# Mutating a nanobody against 2,3-dehydroadipyl-CoA hydratase

A loop tyrosine, with a lysine beside it, was the landmark of the binding site on 2,3-dehydroadipyl-CoA hydratase from Actinomycetota. Structures and outcomes alike were computed rather than measured, with each mutation's effect inferred from how a model scored the predicted interface.

Target sequence: MALTGGDVVLDRGHDGRVAYLTLSHGKYTVVTMEMRRLVAERFAEIDKDPQVKVVVVRSDGQHFTSGGDIAGFMEVDPIDLTDLGHDVTAPARSTKPVIAAIDGYCFGVGLEMVLSCDIRLGTGRTQLALPEMNLGMIPGSGGTQRLARLIGLSRAKFHIMTATRIQARQALDWGILSGELHDDRDALYAAVDELALKMAGFSPAALRTAKEVLDRGVDGPLYTGIELERKAYSMLRATEDFAEGVKAFGEKRAAEFTGR

Starting nanobody: EVQLVESGGGLVQPGGSLRLSCAASGFDFRLYYLSWVRQAPGKGLEWVADILALMNSTYYVDSVKGRFTISRDNAKKSLYLQMNSLRAEDTAVYYCARASLSRDKDGEFDHRGQGTLVTVSS

A model of the two together, with the target as the first chain:
Amino acid sequence: MALTGGDVVLDRGHDGRVAYLTLSHGKYTVVTMEMRRLVAERFAEIDKDPQVKVVVVRSDGQHFTSGGDIAGFMEVDPIDLTDLGHDVTAPARSTKPVIAAIDGYCFGVGLEMVLSCDIRLGTGRTQLALPEMNLGMIPGSGGTQRLARLIGLSRAKFHIMTATRIQARQALDWGILSGELHDDRDALYAAVDELALKMAGFSPAALRTAKEVLDRGVDGPLYTGIELERKAYSMLRATEDFAEGVKAFGEKRAAEFTGR
Amino acid sequence: EVQLVESGGGLVQPGGSLRLSCAASGFDFRLYYLSWVRQAPGKGLEWVADILALMNSTYYVDSVKGRFTISRDNAKKSLYLQMNSLRAEDTAVYYCARASLSRDKDGEFDHRGQGTLVTVSS
């Protein structure tokens, strides 16, 4: 019987500029089918809010997540299951930059969700895995593709086909995690907030454009991606934010960006 | 019939070690979250440690982190708790417990063994 319950809690901080999306389902933080749908709902709300500049994804469990609800696979039609896999990767489609704060275990669909984020920071406790092979299944929410593109095909095959963990040091060395490994959750959250506030001070138009160009440009042929970059670059040249950035630089003051 | 039978309790001095075992039968051992809980004299049940299915993820109450290690052997259908650096406050009856697959509430169990007494005393 599929698990019910759990929540994806949306809070705001720093005068509404940072949205915090917290996976909340007790100490294990099993990601239910309902929670996958809720991720998409929360991002739809976030994307419509012009005050939100950056999104942070985190967990209130003992770790980040133990993974998805195993029993729930058999209670959802195959087509609906794949739709929930799309829903849980809403961070990739968000108009906002998204930072994942990963302390401890991050397994299965939870790893797939954070792989759809733009930036991942972690602790020395962080352990990553896509363990679906234990069930005769593959990662169904983008993990085969996002992991392989991030760490290379050979490393991805090893960990997906053997269902083995990637330890925090290796995740940092391979570029899954950025920056440094933090000592504990408090240090991690402080570093995430510092980065989020730095990003919240940039032009929303420029950050959104960078995300779109990087994600879409890299998916296609090189010259197509370069042409996308050129058009996006030209459009940003015409924004009020760029004009303000140049003016503020010349006046030796901080720029005041509006996203226009 | 679901059965959980604990063993390995006894009297031990502070700073000593014990290893508890739980023999399980009557269900597909590999698919269940398994736990150790304990009840000190005059107190309610306290969750101690969990081990989850498949990846064998482990979770501990703060008071035992670094001292206790939960493990399982799916081939032997056995759950273990290695208890090191024991303290007087660890004195309790220790129970092996199985979480219900049909529930999503933390700390709820559908089956529990008879328990094994651990006494930590000079």
């Amino acid at each position: 019987m599929a698990l019910t319950g759990g929540d994806v809690v949306l809070d705001r901080g720093h005068d509404g500029r940072v949205a915090y999306l917290t996976l909340s389902h007790g100490k294990y933080t099993v990601v239910t089918m309902e929670m996958r749908r809720l991720v998409a709902e929360r991002f739809a709300e976030i994307d419509k809010d012009p005050q939100v500049k950056v999104v942070v994804v985190r967990s209130d469990g003992q770790h980040f997540t133990s993974g998805g609800d195993i029993a729930g696979f058999m209670e959802v039609d195959p087509i609906d299951l794949t739709d929930l896999g799309h829903d849980v990767t809403a961070p990739a489609r968000s108009t906002k930059p998204v930072i994942a704060a990963i302390d401890g275990y991050c397994f299965g669909v939870g790893l797939e969700m954070v792989l759809s984020c733009d930036i991942r920071l972690g602790t020395g406790r962080t352990q990553l895995a896509l363990p679906e092979m234990n069930l005769g299944m593959i990662p169904g929410s983008g993990g085969t593709q996002r992991l392989a593109r991030l760490i290379g095909l050979s490393r991805a095959k090893f960990h997906i086909m053997t269902a083995t963990r990637i330890q925090a040091r290796q995740a940092l060395d391979w570029g899954i995690l950025s920056g440094e490994l933090h000592d504990d959750r408090d240090a991690l959250y402080a570093a995430v907030d510092e980065l989020a506030l730095k990003m919240a001070g940039f032009s929303p138009a420029a950050l959104r454009t960078a995300k779109e160009v990087l994600d879409r440009g890299v998916d296609g042929p090189l010259y197509t991606g370069i042409e996308l970059e050129r058009k996006a670059y030209s459009m940003l040249r015409a924004t009020e934010d760029f004009a303000e950035g140049v003016k503020a630089f010349g006046e030796k003051r901080a720029a005041e960006f509006t996203g226009r | 019939e679901v059965q959980l039978v604990e063993s390995g309790g006894g009297l031990v001095q502070p700073g000593g070690s014990l290893r508890l075992s739980c023999a399980a039968s009557g269900f597909d051992f590999r698919l269940y979250y398994l736990s150790w809980v304990r009840q000190a004299p005059g107190k309610g049940l306290e969750w101690v440690a969990d081990i989850l299915a498949l990846m064998n993820s482990t979770y501990y109450v703060d008071s035992v982190k670094g001292r206790f290690t939960i493990s399982r052997d799916n081939a032997k259908k056995s759950l273990y708790l290695q208890m090191n650096s024991l303290r007087a406050e660890d004195t309790a009856v220790y129970y092996c417990a199985r979480a219900s697959l049909s529930r999503d509430k933390d700390g709820e169990f559908d089956h529990r063994g008879q328990g094994t007494l651990v006494t930590v005393s000079s």

Numbering ran sequentially along each chain. The nanobody's CDR2 made most of the initial contacts, stretching from target Tyr28 across Tyr105 and Phe107 to Leu135, while binder Asp50 and Asp106 formed salt bridges with target Lys27. Each mutant was built on, and compared with, the current lead, the best design up to that point.

## 1. Met55Arg

Binder Met55, in CDR2, rested against target Phe107, Pro131 and Arg165, with a backbone hydrogen bond to the last. Arginine made the modelled interaction far weaker, and the starting design was kept. The mutant could not be placed reliably, possibly because a positive charge suited neither the nonpolar patch nor the neighboring arginine.

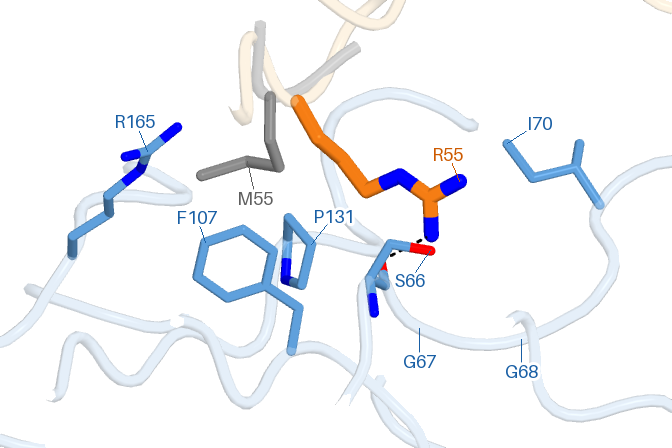
Met55Arg is shown with the old side chain gray, the new one orange, and target residues including Phe107, Pro131 and Arg165 blue. Throughout, dashed lines are the polar contacts of just the one model drawn; the text goes by what most predictions agree on, which may be fewer bonds.

## 2. Asn56Asp and Leu101Glu

Asn56 in CDR2 grazed target Arg165, and Leu101 in CDR3 grazed target Leu3. Predicted affinity increased, and this mutant became the current lead. Asp56 still only brushed Arg165, and Glu101 had no lasting contact. Attraction between aspartate and arginine may have helped, but the contacts did not explain the gain.

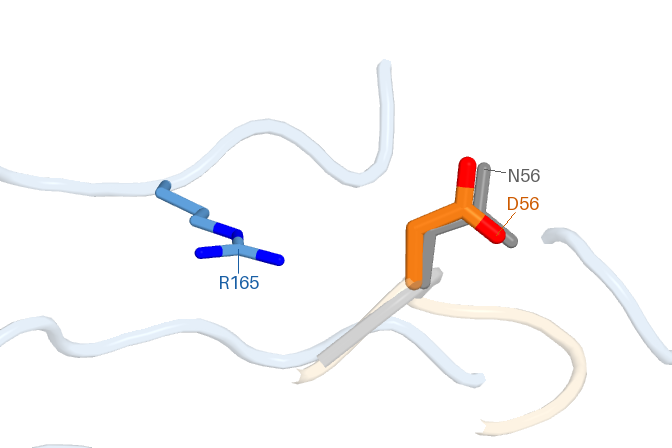
Asn56Asp is shown beside target Arg165.

## 3. Tyr33His, Thr58Leu and Asp104Phe

Tyr33 in CDR1 skimmed target Tyr28, Thr58 in CDR2 hydrogen-bonded to target His63 and Tyr105, and Asp104 in CDR3 had no regular partner. The mutant was predicted to bind more tightly, and all three mutations were carried forward. His33 made no stable contact, Leu58 retained only a backbone bond to Tyr105, and Phe104 settled against target Tyr28 and Val30. That nonpolar packing plausibly contributed, although its effect was not isolated.

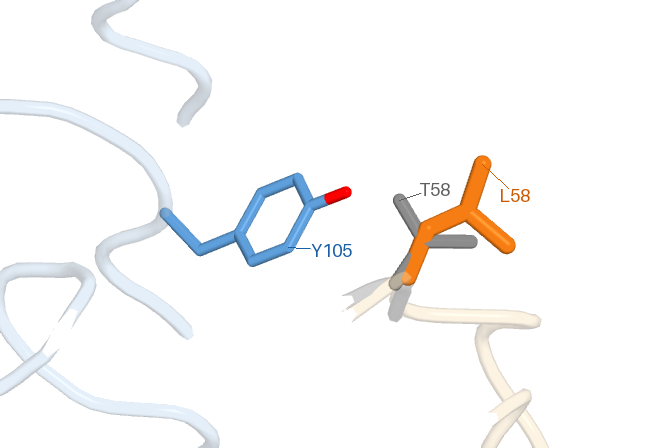
Thr58Leu is shown beside target Tyr105.

## 4. Leu54Met, Met55Tyr and Tyr59Leu

In CDR2, Leu54 touched target Asn134, Met55 covered the target's Phe107 patch, and Tyr59 spanned target Lys27, Tyr28, Gln62, His63 and Tyr105. Predicted binding was reduced, so the current lead stayed. Tyr55 no longer packed against Phe107 or Arg165, and Leu59 missed His63 and Tyr105. These losses apparently outweighed gains that included Met54 reaching target Ile70 and Leu135.

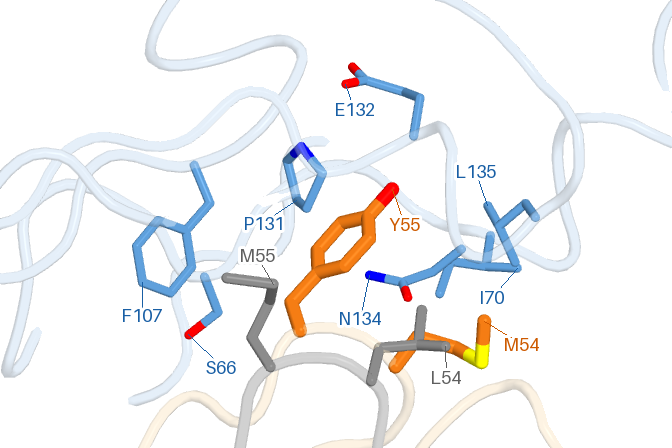
Met55Tyr and Leu54Met are shown near target Ile70, Phe107, Pro131, Asn134 and Leu135.

## 5. Ser57Val and Phe104Asp

Ser57 in CDR2 lay against target Tyr105, and binder Phe104 against target Tyr28 and Val30. This pair was far inferior by the score and was dropped. Val57 added target Phe107 and Asp104 hydrogen-bonded to target His25, but the nanobody shifted and its Leu58 lost the backbone bond to Tyr105. A branched side chain at 57 may have crowded that pairing.

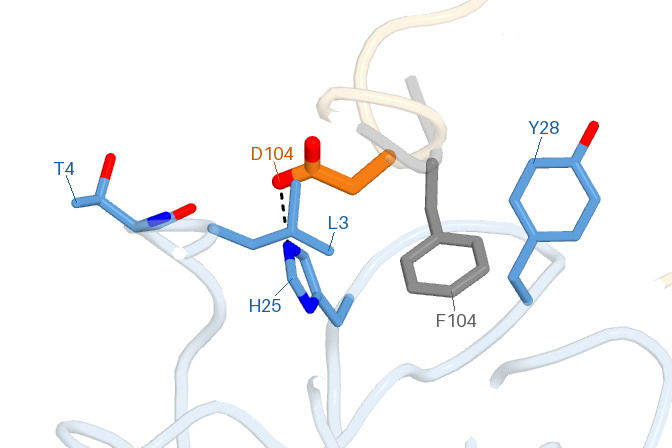
Phe104Asp is shown near target His25 and Tyr28, with the old binder superimposed on the new pose.

## 6. Asp50Met, Tyr59Phe and Asp106Gln

Asp50 in CDR2 hydrogen-bonded to target Tyr28, binder Tyr59 reached target Tyr105, and Asp106 in CDR3 paired with target Lys27. Predicted affinity decreased sharply, leaving the current lead in place. Met50 touched Tyr28 without a hydrogen bond, Phe59 lost Tyr105, and Gln106 replaced the salt bridge with a hydrogen bond. Weakening several polar interactions together was a likely cause.

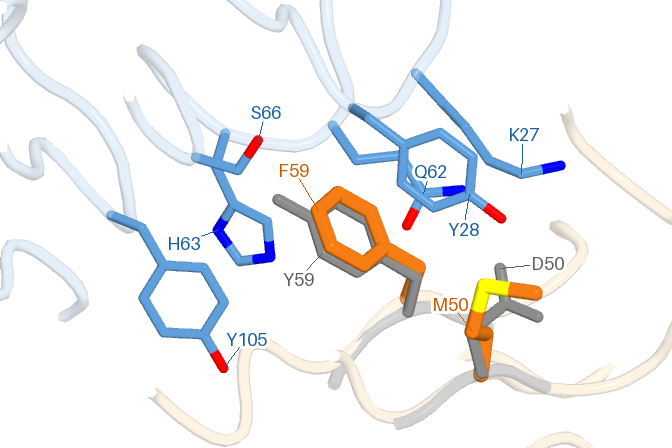
Tyr59Phe and Asp50Met are shown with target Lys27, Tyr28 and Tyr105.

## 7. Leu52Ile, Leu58Phe and Tyr59Phe

Within CDR2, Leu52 leaned on target Tyr28, while the Leu58 backbone and Tyr59 side chain both met target Tyr105. The mutant was predicted to bind much more weakly and was set aside. Ile52 kept Tyr28, Phe58 added a backbone bond to target His63, and Phe59 lost Tyr105. Such modest changes did not account for so large a decline.

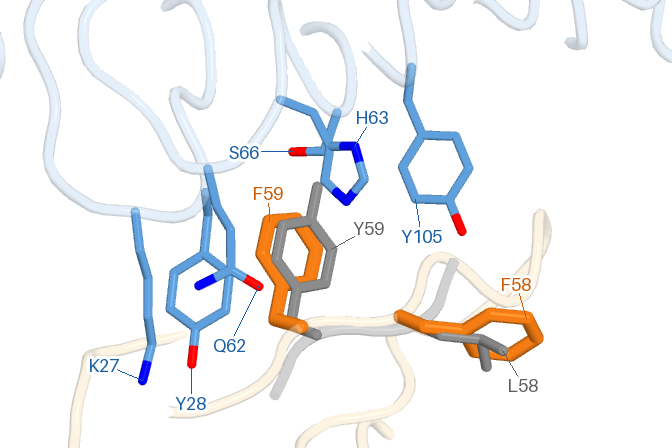
Tyr59Phe and Leu58Phe are shown near target Gln62, His63 and Tyr105.

## 8. Tyr59Leu, Phe104Ser and Asp106Asn

All three original binder residues touched the target loop carrying Lys27 and Tyr28. The modelled interaction became far weaker, and the current lead stood. Leu59 fell short of target His63 and Tyr105, and neither Ser104 nor Asn106 held a contact. The combined loss of aromatic packing and a salt bridge was probably responsible.

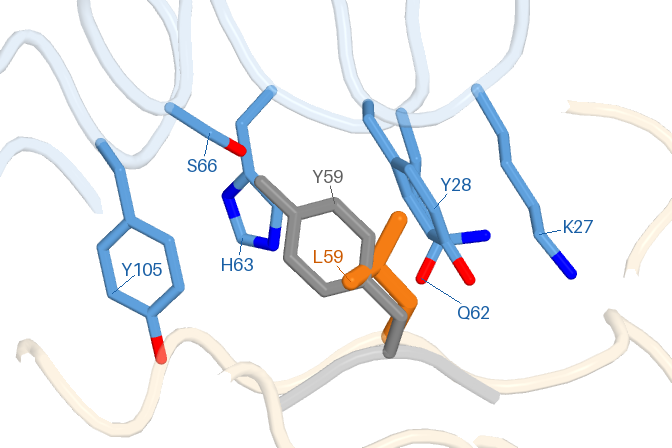
Tyr59Leu is shown with target Lys27, Tyr28, His63 and Tyr105.

## 9. Ser57Pro, Leu58Thr and Phe104Asp

Binder Ser57 and Leu58 adjoined target Tyr105, while binder Phe104 covered target Tyr28 and Val30. Predicted binding was essentially unchanged, and the mutations were not adopted. Pro57 added target Phe107, Thr58 gained a hydrogen bond to Tyr105, and Asp104 moved to target Leu3 and His25. Either the CDR2 gains compensated, or the phenylalanine mattered less than its packing suggested.

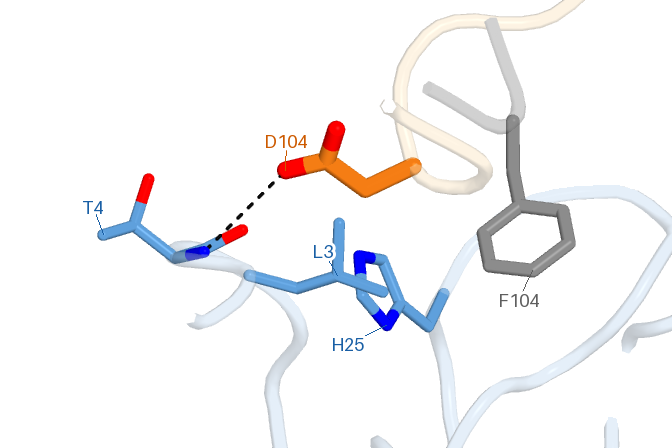
Phe104Asp is shown near target Leu3, Thr4 and His25, with the old binder overlaid on the new pose.

## 10. Leu52Asp and Phe104Asn

Binder Leu52 and Phe104 both pressed against target Tyr28. Their replacement decreased predicted affinity, so both were retained. Asp52 found no consistent partner, and Asn104 hydrogen-bonded to target Asp69 instead. Small polar side chains presumably covered the tyrosine ring less well.

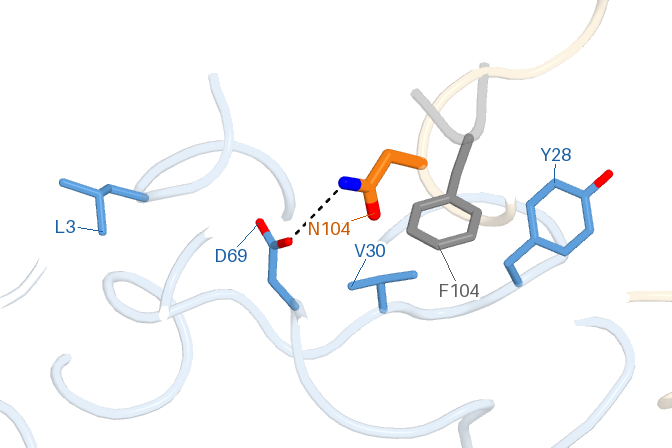
Phe104Asn is shown with target Tyr28, Val30 and Asp69.

## 11. Ser57Ile, Phe104Thr and Asp106Glu

The original binder residues engaged target Tyr105, Tyr28 and Lys27, respectively. By the score, the mutant was far inferior, and it was discarded. Ile57 added target Ser66 and Phe107, Thr104 merely brushed target Leu3, and Glu106 touched Lys27 without a salt bridge. As with valine at 57, binder Leu58 lost its backbone bond to Tyr105, again suggesting that branching near the backbone was disruptive.

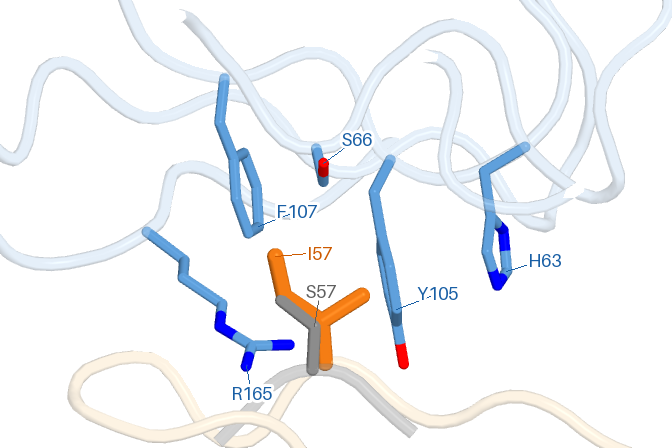
Ser57Ile is shown among target Ser66, Tyr105 and Phe107.

## 12. Tyr59Phe, Arg103Lys and Asp106Met

Binder Tyr59 reached target Tyr105, Arg103 in CDR3 skimmed target Leu3, and binder Asp106 paired with target Lys27. Predicted affinity held about level, and the current lead remained. Phe59 lost Tyr105, Lys103 had no regular partner, and Met106 lay against target Tyr28. This new packing may have offset the lost salt bridge. The result also argued against blaming Tyr59Phe alone for mutants 6 and 7.

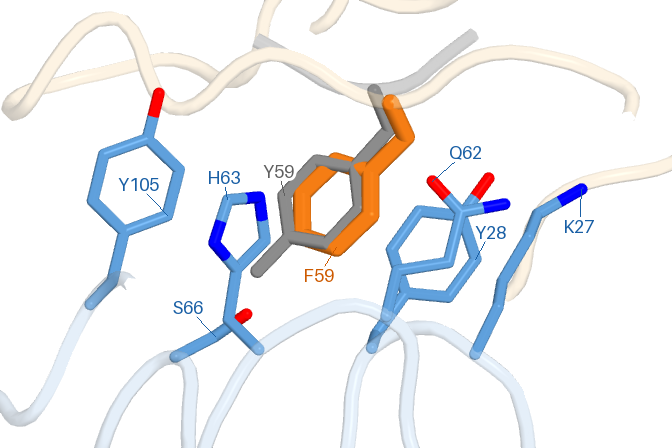
Tyr59Phe is shown with target Lys27, Tyr28 and Tyr105.

## 13. Tyr59Thr

Binder Tyr59 bridged target Lys27, Tyr28, Gln62, His63 and Tyr105. This single mutation greatly reduced predicted binding and was not kept. Thr59 only grazed Gln62 and His63, and the nanobody shifted position. Threonine was probably too small to fill the space left by the ring.

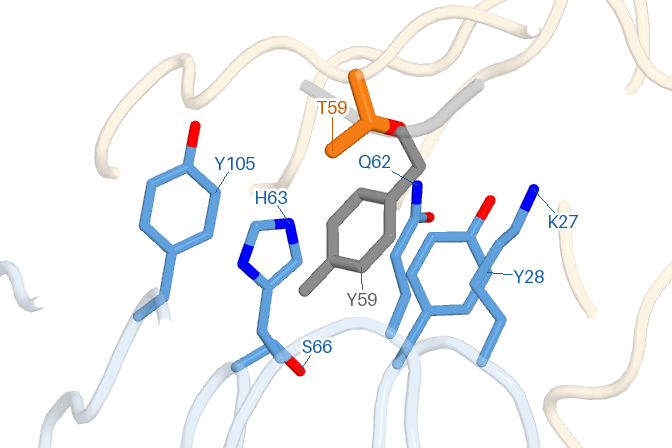
Tyr59Thr is shown among target Lys27, Tyr28, Gln62, His63 and Tyr105.

## 14. Gly107Leu

Gly107 in CDR3 had no persistent contact with the target. With leucine, the modelled interaction grew stronger, and the mutant became the current lead. Leu107 packed against target Tyr28, while binder Arg103 gained salt bridges to target Asp69 and Glu75. The leucine may have helped both by covering the ring and by repositioning CDR3.

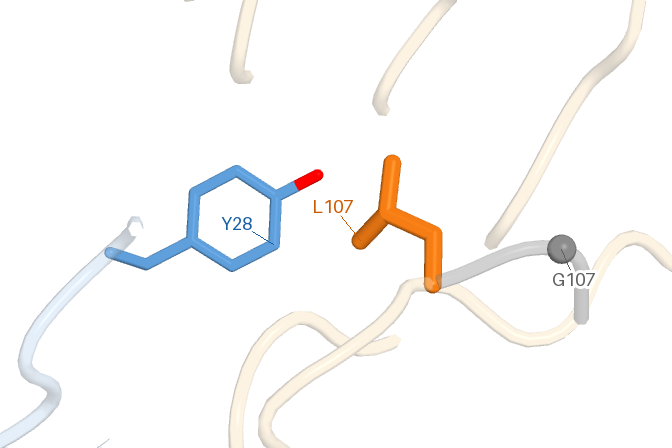
Gly107Leu is shown beside target Tyr28, with the old binder superimposed on the new pose.

## 15. Glu101Pro and Arg103Lys

Binder Glu101 had no stable partner, whereas Arg103 now touched target Ala71 and paired with target Asp69 and Glu75. The mutant was predicted to bind more weakly and was dropped. Neither new residue held a contact, and binder Lys105 and Asp106 lost their packing on target Gly26 and salt bridge to target Lys27, respectively. Lysine may have failed to span both acids, or proline may have distorted the loop.

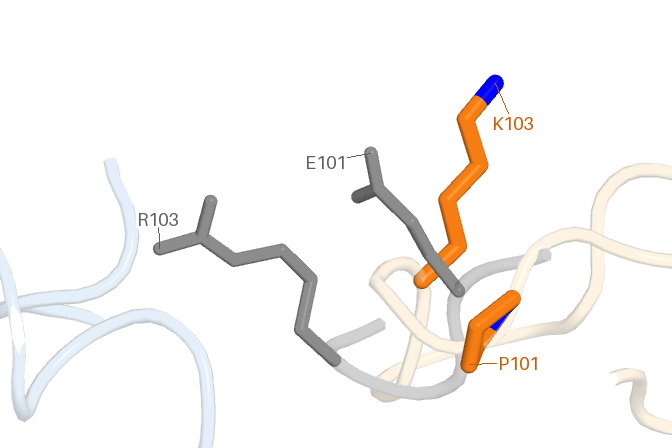
Arg103Lys and Glu101Pro are shown with the old binder overlaid on the new pose and no target residue near enough to draw.

## What the predictions favored

Mutant 14 was the best overall, far superior to the start by the score, and its interface was confidently predicted. It carried Tyr33His, Asn56Asp, Thr58Leu, Leu101Glu, Asp104Phe and Gly107Leu.

Final nanobody: EVQLVESGGGLVQPGGSLRLSCAASGFDFRLYHLSWVRQAPGKGLEWVADILALMDSLYYVDSVKGRFTISRDNAKKSLYLQMNSLRAEDTAVYYCARASESRFKDLEFDHRGQGTLVTVSS

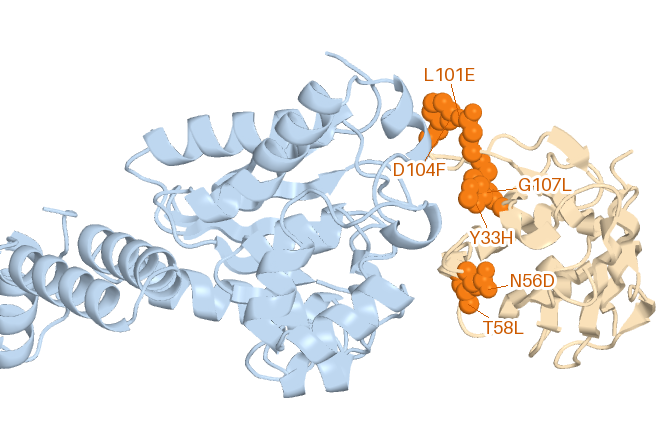
The final complex is shown with the target pale blue, the binder pale orange, and side chains differing from the start as orange spheres.

The predictions favored an aromatic ring at binder position 59, methionine at 55 against target Phe107 and Pro131, and nonpolar cover for target Tyr28 from binder Leu52 and Leu107. Binder Phe104 appeared less essential and was absent from the final contacts. Around this core, the favored design had hydrogen bonds from binder Asp50 to target Tyr28 and from the backbone at binder 58 to target His63 and Tyr105. Its CDR3 matched charges, with Arg103 facing target Asp69 and Glu75, and Asp106 facing target Lys27.

The clearest binder residues to avoid were arginine at 55 and threonine at 59, each tested alone. Valine or isoleucine at 57, leucine at 59 and aspartate at 52 also accompanied weaker predicted binding, although only in combination with other mutations.